Designing an antibody Fv against the BAZ1A bromodomain

The target is the bromodomain of human BAZ1A (UniProt Q9NRL2): GGVHELSAFEQLVVELVRHDDSWPFLKLVSKIQVPDYYDIIKKPIALNIIREKVNKCEYKLASEFIDDIELMFSNCFEYNPRNTSEAKAGTRLQAFFHIQAQKL

The starting heavy and light chains, numbered sequentially along each chain, are: VH: QVQLQESGPGLVKPSQTLSLTCTVSGGSIDAGYYWHWIRQHPGKGLEWIGSIYYSGRTDYNPSLKSLVTISADTSKNQFSLKLSSVTAADTAVYYCARGPYTSDHYYMDVWGQGTTVTVSS VL: DIQMTQSPSSVSASVGDRVTITCKASQSISSYVAWYQQKPGKAPEPLIYAASYLYSGVPSRFSGSGSGTDFTLTISSLQPEDFATYYCQQANSFPLTFGQGTKLEIK

The predicted pose of the binder on its target:
């Protein structure tokens, strides 16, 4: 049921947060530090927000949860050039996520 | 689960513009995916036509030159293909598909059912 | 453009057989290969991404291997539902390209 799915979503988010490459994704990008970010990225999202949505039972389907995590990665790849530390971290974390998401 | 469904006319006359729409249900087009059009010619393999990210970024097969336009309508949860100046060689089954948006590699993890388009007088 | 060459073009096999299909890229594509299964009258279905990772729900009798230019798809013990056409796809660079397909038929 829904309770078991929410526990699985929480477990996956914890695994993502614990991963060494999570550092670009933990919190929303600072507008002060990166002033143009929100001109380019129209649907910002980060792991802390996704975890909050899990805690508030805002995901009704596994696909909604997966879509938010994929959006988090696609924002990274849209904003950051491919050779940046952020894009490289995103590539590795996304690969890890794709393996872990098979359990859902 | 996410589902993709192609729609459009099954018969198109030579020199006209082929116009197809892919409707996404059970998921959102403005999620973090790359959205693809692929076609399969009769008795032949698969040919990638092009792709769109919901923000408007596109990549097209250079073999189709300037004949292809792919667009997205987030309000309708749809993306579309236009192929101009069609000939009999454009007769194929047309599929829409998606895969995770990445920095450097693209797989198709969900496919539509396909729609047959015949180009004939 | 990166060309993907599959072999064989067709294979005739019996239920229970081990079947291996190969795909060769015209230049190195690291491990960026996907495999798809297509049954008559239906859309392709994803089997494998990144050369060796099975999508959820794909039977464990399917496996993939390879890197660089040479890739394989193996079915360890063929089942009746596995008779289909199989395509490899390079995912390394645009334009994305597919192998010509391998038709697996019942013997």

All structures and binding effects described here are computed, and none is a laboratory measurement.

The first design combines heavy A31Y and Y34T with light S31Y and A50S, and in the prediction it appears beneficial to binding. Heavy Ala31, in CDR-H1, touches only target Asp67. Tyrosine reaches further, lying against target Lys43, Asp67, Asp68 and Leu71 and hydrogen-bonding to Asp68. A ring tipped with a hydroxyl plausibly suits this mixed charged and nonpolar patch. Nearby, heavy Gly32 and Tyr54 replace heavy Tyr53 in bonding to target Ser74, and heavy Asp30 loses some contact with target Lys43. The other substituted residues make no lasting target contact, but no single substitution can be credited. This design becomes the parent sequence.

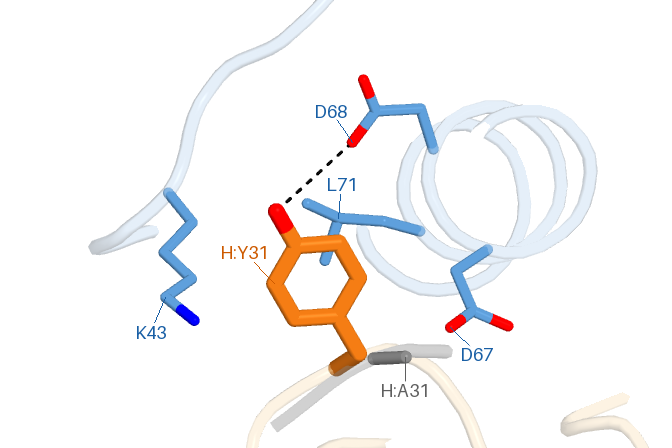
Heavy A31Y, with the old side chain gray, the new one orange, and target Lys43, Asp67, Asp68 and Leu71 blue. The close-ups each come from a single predicted structure, whose polar contacts are dashed; a bond that most other predictions lack is treated as absent in the text.

In the heavy Y101M variant, predicted recognition of the target is intact. Heavy Tyr101, in CDR-H3, rests against target Ser74, Phe77 and Glu78 and hydrogen-bonds to Glu78. Methionine gives up that bond but keeps the packing and a backbone bond to target Gln94, which suggests that the hydroxyl is dispensable. The parent sequence keeps tyrosine.

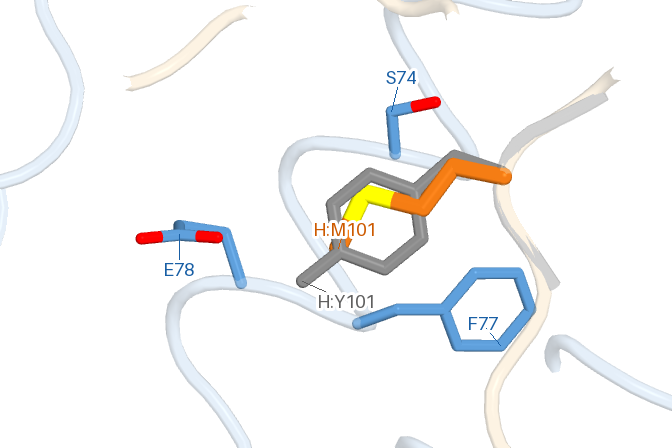
Heavy Y101M beside target Ser74, Phe77 and Glu78.

With heavy D59S and light Y31S, the modelled complex is likely no tighter or looser than with the parent sequence. Neither position, in CDR-H2 and CDR-L1 respectively, engages the target before or after, and neither substitution is kept.

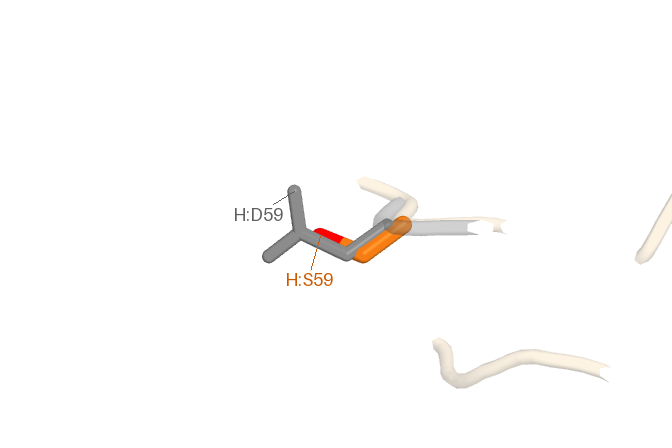
Heavy D59S, with no target residue near enough to draw.

Between the parent sequence and a design bearing heavy Y53R, heavy D59E and light Y31S, neither is predicted to be the better binder. Heavy Tyr53, in CDR-H2, has no steady partner in the parent sequence. Arginine could complement target Glu78 in charge, but only grazes it, and the other substituted residues stay out of contact. Gains elsewhere, including a salt bridge from heavy Asp104 to target Arg82, come with losses at target Leu71 and Ser74. The parent sequence stands.

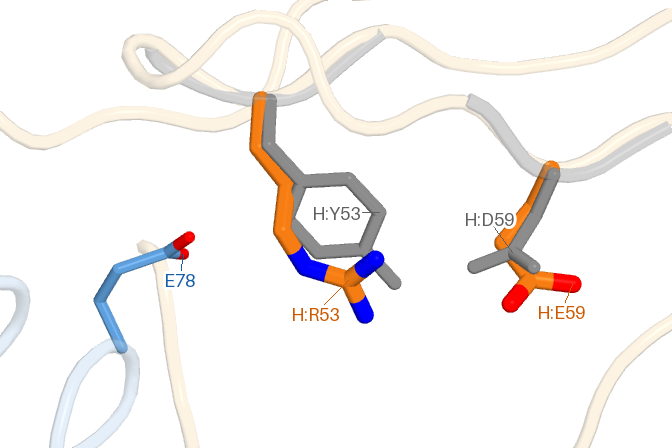
Heavy Y53R and D59E, shown with target Glu78.

Against the target, light Y31S with light V33L makes for an unchanged binder in the calculation. Both CDR-L1 positions remain off the interface. Heavy Asp104 again pairs with target Arg82, and heavy Arg57 settles against target Glu78, so added contacts need not mean better predicted binding. The substitutions are set aside.

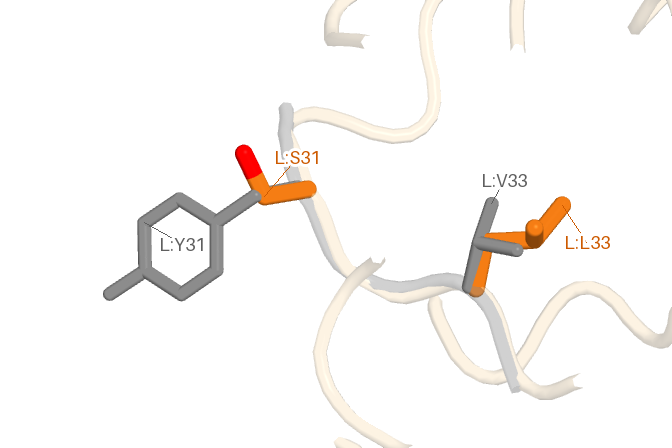
Light Y31S and V33L, with no target residue in drawing range.

Were the binder to take on heavy D59E with light Y31S and N92D, the expected result would be no change in binding. None of these positions, including light 92 in CDR-L3, holds the target in either form. Heavy Gln1 picks up target Leu61 and Ser63, while light Tyr53 leaves target Ile99. The parent sequence is retained.

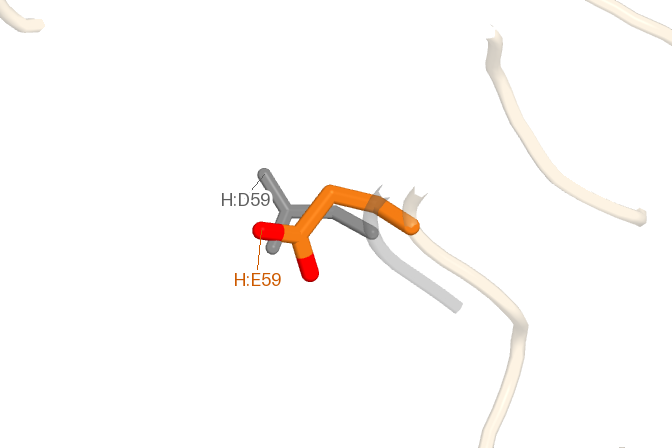
Heavy D59E, with no target residue close enough to show.

Heavy H105N with light Y31S appears beneficial to predicted binding. Neither heavy 105, in CDR-H3, nor light 31 contacts the target steadily before or after, so direct contacts do not explain the gain. However, heavy Tyr107 now hydrogen-bonds to target His98, and light Tyr49 to the backbone of that histidine. Because light Y31S has accompanied several neutral designs, an indirect effect of heavy Asn105 on its loop is plausible, though untested alone. Both substitutions enter the parent sequence.

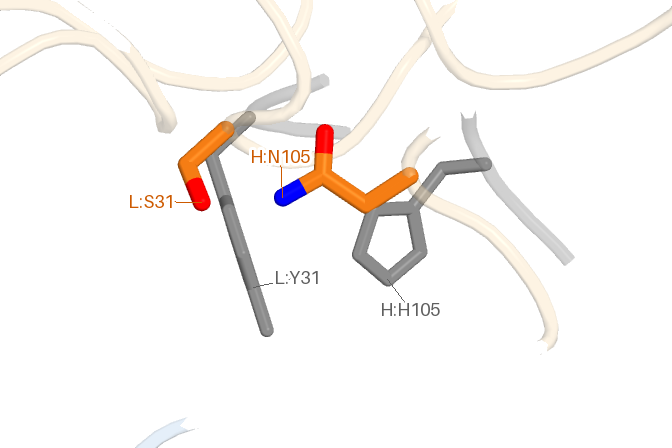
Heavy H105N and light Y31S, with no target residue near enough to draw.

In the variant with heavy S28N, D59E and N105H, computed recognition of the target is slightly poorer. These positions lack stable target contacts with either old or new residues. The bond from heavy Tyr107 to target His98 disappears as histidine returns to heavy 105, which fits the proposed loop effect, although the accompanying substitutions may contribute. The design is not carried forward.

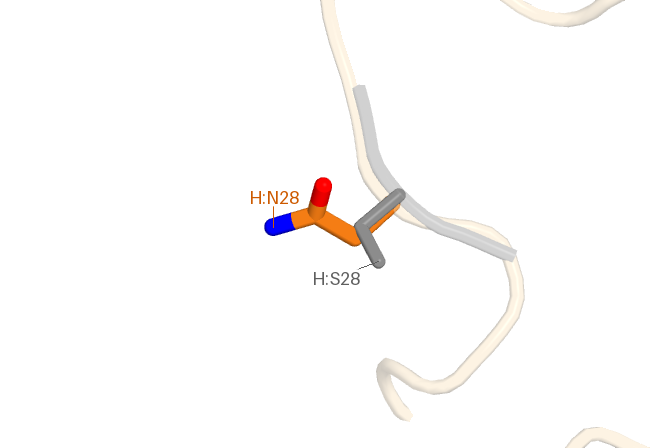
Heavy S28N, with no target residue in drawing range.

With heavy Y101H, the predicted complex is likely looser than with the parent sequence. Histidine preserves the hydrogen bonds to target Glu78 and Gln94 and still touches Ser74, but no longer packs against Phe77 or Glu78. New contacts from heavy Arg57 and Arg98 do not compensate. Compare methionine, which keeps the packing, loses the side-chain bond and is tolerated. The inference is that covering this surface matters more than bonding to it. Tyrosine stays.

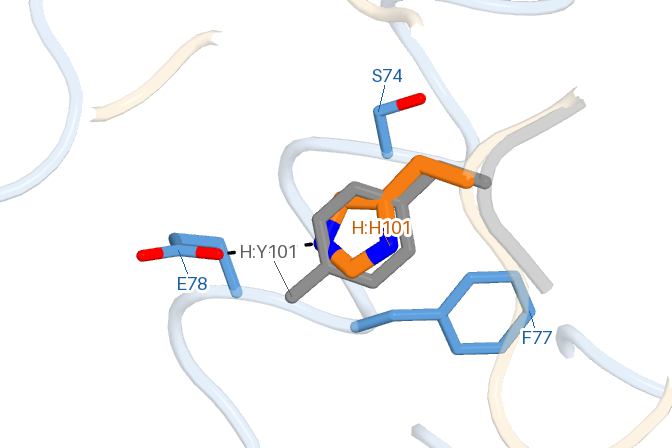
Heavy Y101H beside target Ser74, Phe77 and Glu78.

Of the parent sequence and the heavy S103T variant, neither is the better binder in the model. Heavy Ser103, in CDR-H3, touches target Phe77 and hydrogen-bonds to Thr91. Threonine retains the hydroxyl and these contacts, and adds packing and a backbone bond to target Arg82. Heavy Tyr106 also bonds to that arginine, but heavy Arg57 brings a like charge close to it. Serine remains in the parent sequence.

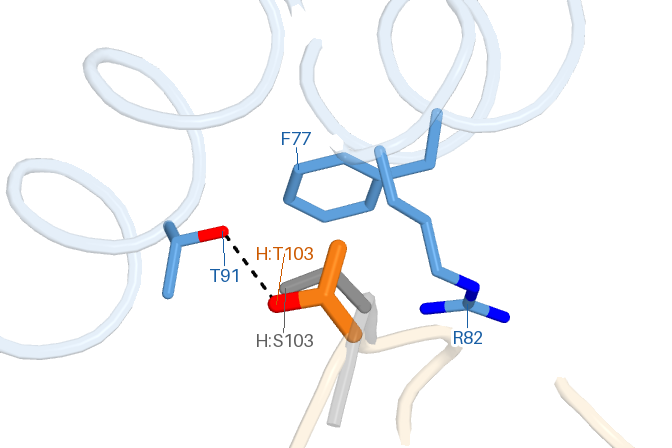
Heavy S103T with target Phe77, Arg82 and Thr91.

Heavy D59E with heavy S103T makes for a binder of unchanged predicted affinity. Heavy 59 remains out of contact, while threonine keeps serine's interactions and, along with heavy Tyr106, again bonds to target Arg82. The close approach of like charges is absent here, so repulsion is unlikely to be all that keeps threonine from helping. Neither substitution is adopted.

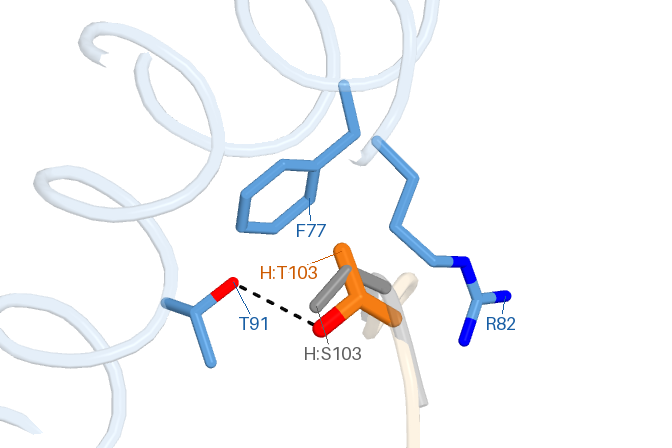
Heavy S103T in this design, beside target Phe77, Arg82 and Thr91.

Were the binder to take on heavy G27H and S103T, the expected result would be an improvement in binding. Heavy Gly27, in CDR-H1, has no side chain and no steady target contact, whereas histidine lies against target Asp67 and hydrogen-bonds to it, as heavy Tyr31 withdraws from that residue. Heavy Thr103 behaves as in the preceding design. Heavy Tyr33 adds a backbone bond to target Ser74, and light Tyr53 meets target Gln102. Since S103T alone is neutral, the gain points to G27H, at least alongside threonine, probably because its ring offers the carboxylate a hydrogen-bond donor. Both join the parent sequence.

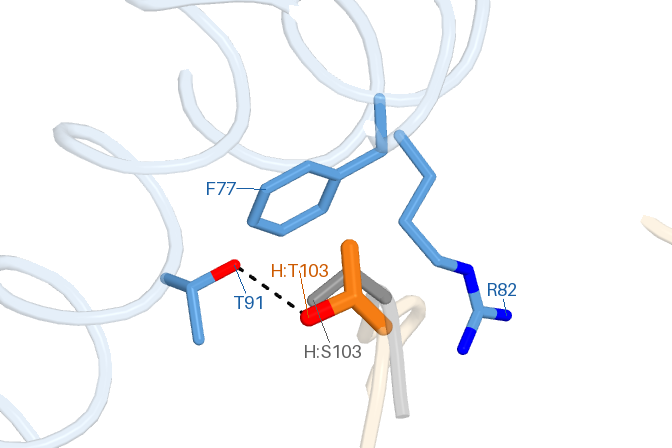
Heavy S103T, drawn with target Phe77, Arg82 and Thr91.

Heavy Y33R with light Y49Q appears severely detrimental to predicted binding. Heavy Tyr33, in CDR-H1, lies across target Asp67 and Glu70 and bonds to Asp67 and Ser74. Light Tyr49, in the framework, rests on target His98 and bonds to its backbone. Neither replacement holds any contact, the binder shifts on the target, and heavy His27 and Pro100 lose their partners too. Even beside acidic residues, arginine does not reproduce the ring's contacts. The damage cannot be divided between the substitutions, and both are discarded.

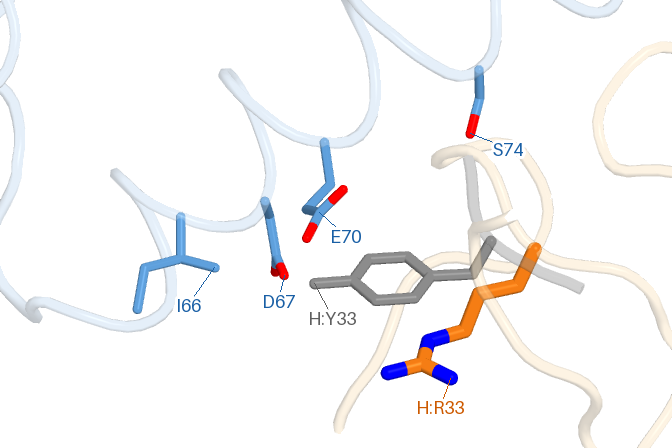
Heavy Y33R with target Ile66, Asp67, Glu70 and Ser74.

In the heavy Y31H variant, modelled recognition of the target is preserved. Histidine keeps the hydrogen bond to target Asp68 and the contact with Leu71, trading Lys43 for Asp67, while contacts also rearrange at target Arg82 and Gln102. Either polar ring seems to serve here. The parent sequence keeps tyrosine.

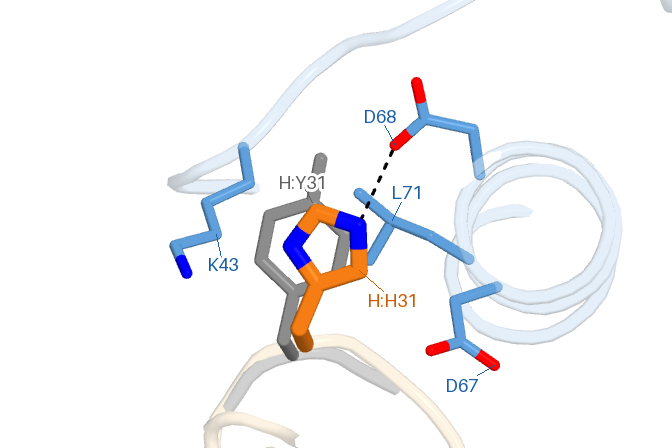
Heavy Y31H among target Lys43, Asp67, Asp68 and Leu71.

With heavy D59E and light S50Y, the computed complex is likely slightly looser than with the parent sequence. Neither heavy 59 nor light 50, in CDR-L2, engages the target before or after, so the contacts leave this small loss unexplained. The substitutions are dropped.

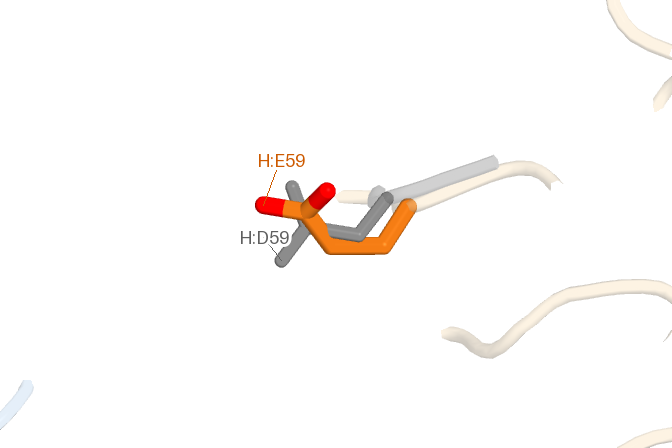
Heavy D59E, with no target residue close enough to show.

The best design carries heavy G27H, A31Y, Y34T, S103T and H105N with light A50S. Its interface is modelled with confidence, and it is predicted to bind far better than the starting antibody: VH: QVQLQESGPGLVKPSQTLSLTCTVSGHSIDYGYTWHWIRQHPGKGLEWIGSIYYSGRTDYNPSLKSLVTISADTSKNQFSLKLSSVTAADTAVYYCARGPYTTDNYYMDVWGQGTTVTVSS VL: DIQMTQSPSSVSASVGDRVTITCKASQSISSYVAWYQQKPGKAPEPLIYSASYLYSGVPSRFSGSGSGTDFTLTISSLQPEDFATYYCQQANSFPLTFGQGTKLEIK

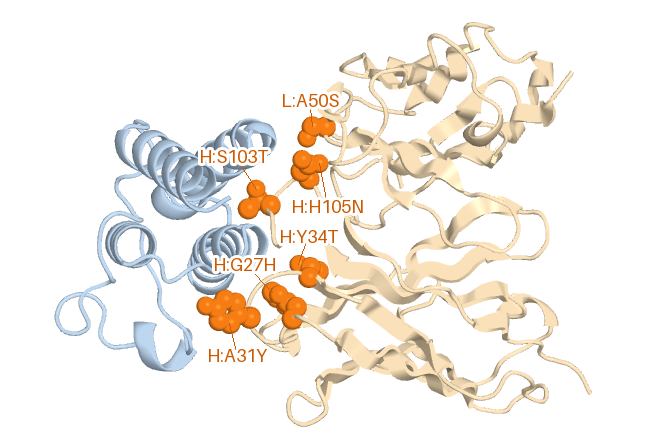
The final complex, with the target pale blue, the binder pale orange, and side chains that differ from the start as orange spheres.

For this target, the predictions favor rings that both cover its helices and hydrogen-bond to them. Around target Asp67, Asp68, Glu70 and Leu71, this means histidine at heavy 27, tyrosine or histidine at heavy 31, and tyrosine at heavy 33. Heavy 101 appears to need a side chain that covers target Phe77 and Glu78, as tyrosine and methionine do, while serine or threonine at heavy 103 supplies a hydroxyl for target Thr91. Heavy Tyr54, Ser55 and Arg57 surround target Glu78, and heavy Asp30 pairs with target Lys43.

Target His98 is met by heavy Pro100, heavy Tyr107 and light Tyr49, possibly with indirect help from asparagine at heavy 105, and light Tyr53 covers target Ile99 and Gln102. The predictions argue against histidine at heavy 101 and, most strongly, against exchanging heavy Tyr33 and light Tyr49 together for flexible polar residues. They offer little reason to vary heavy 59, which stays off the interface.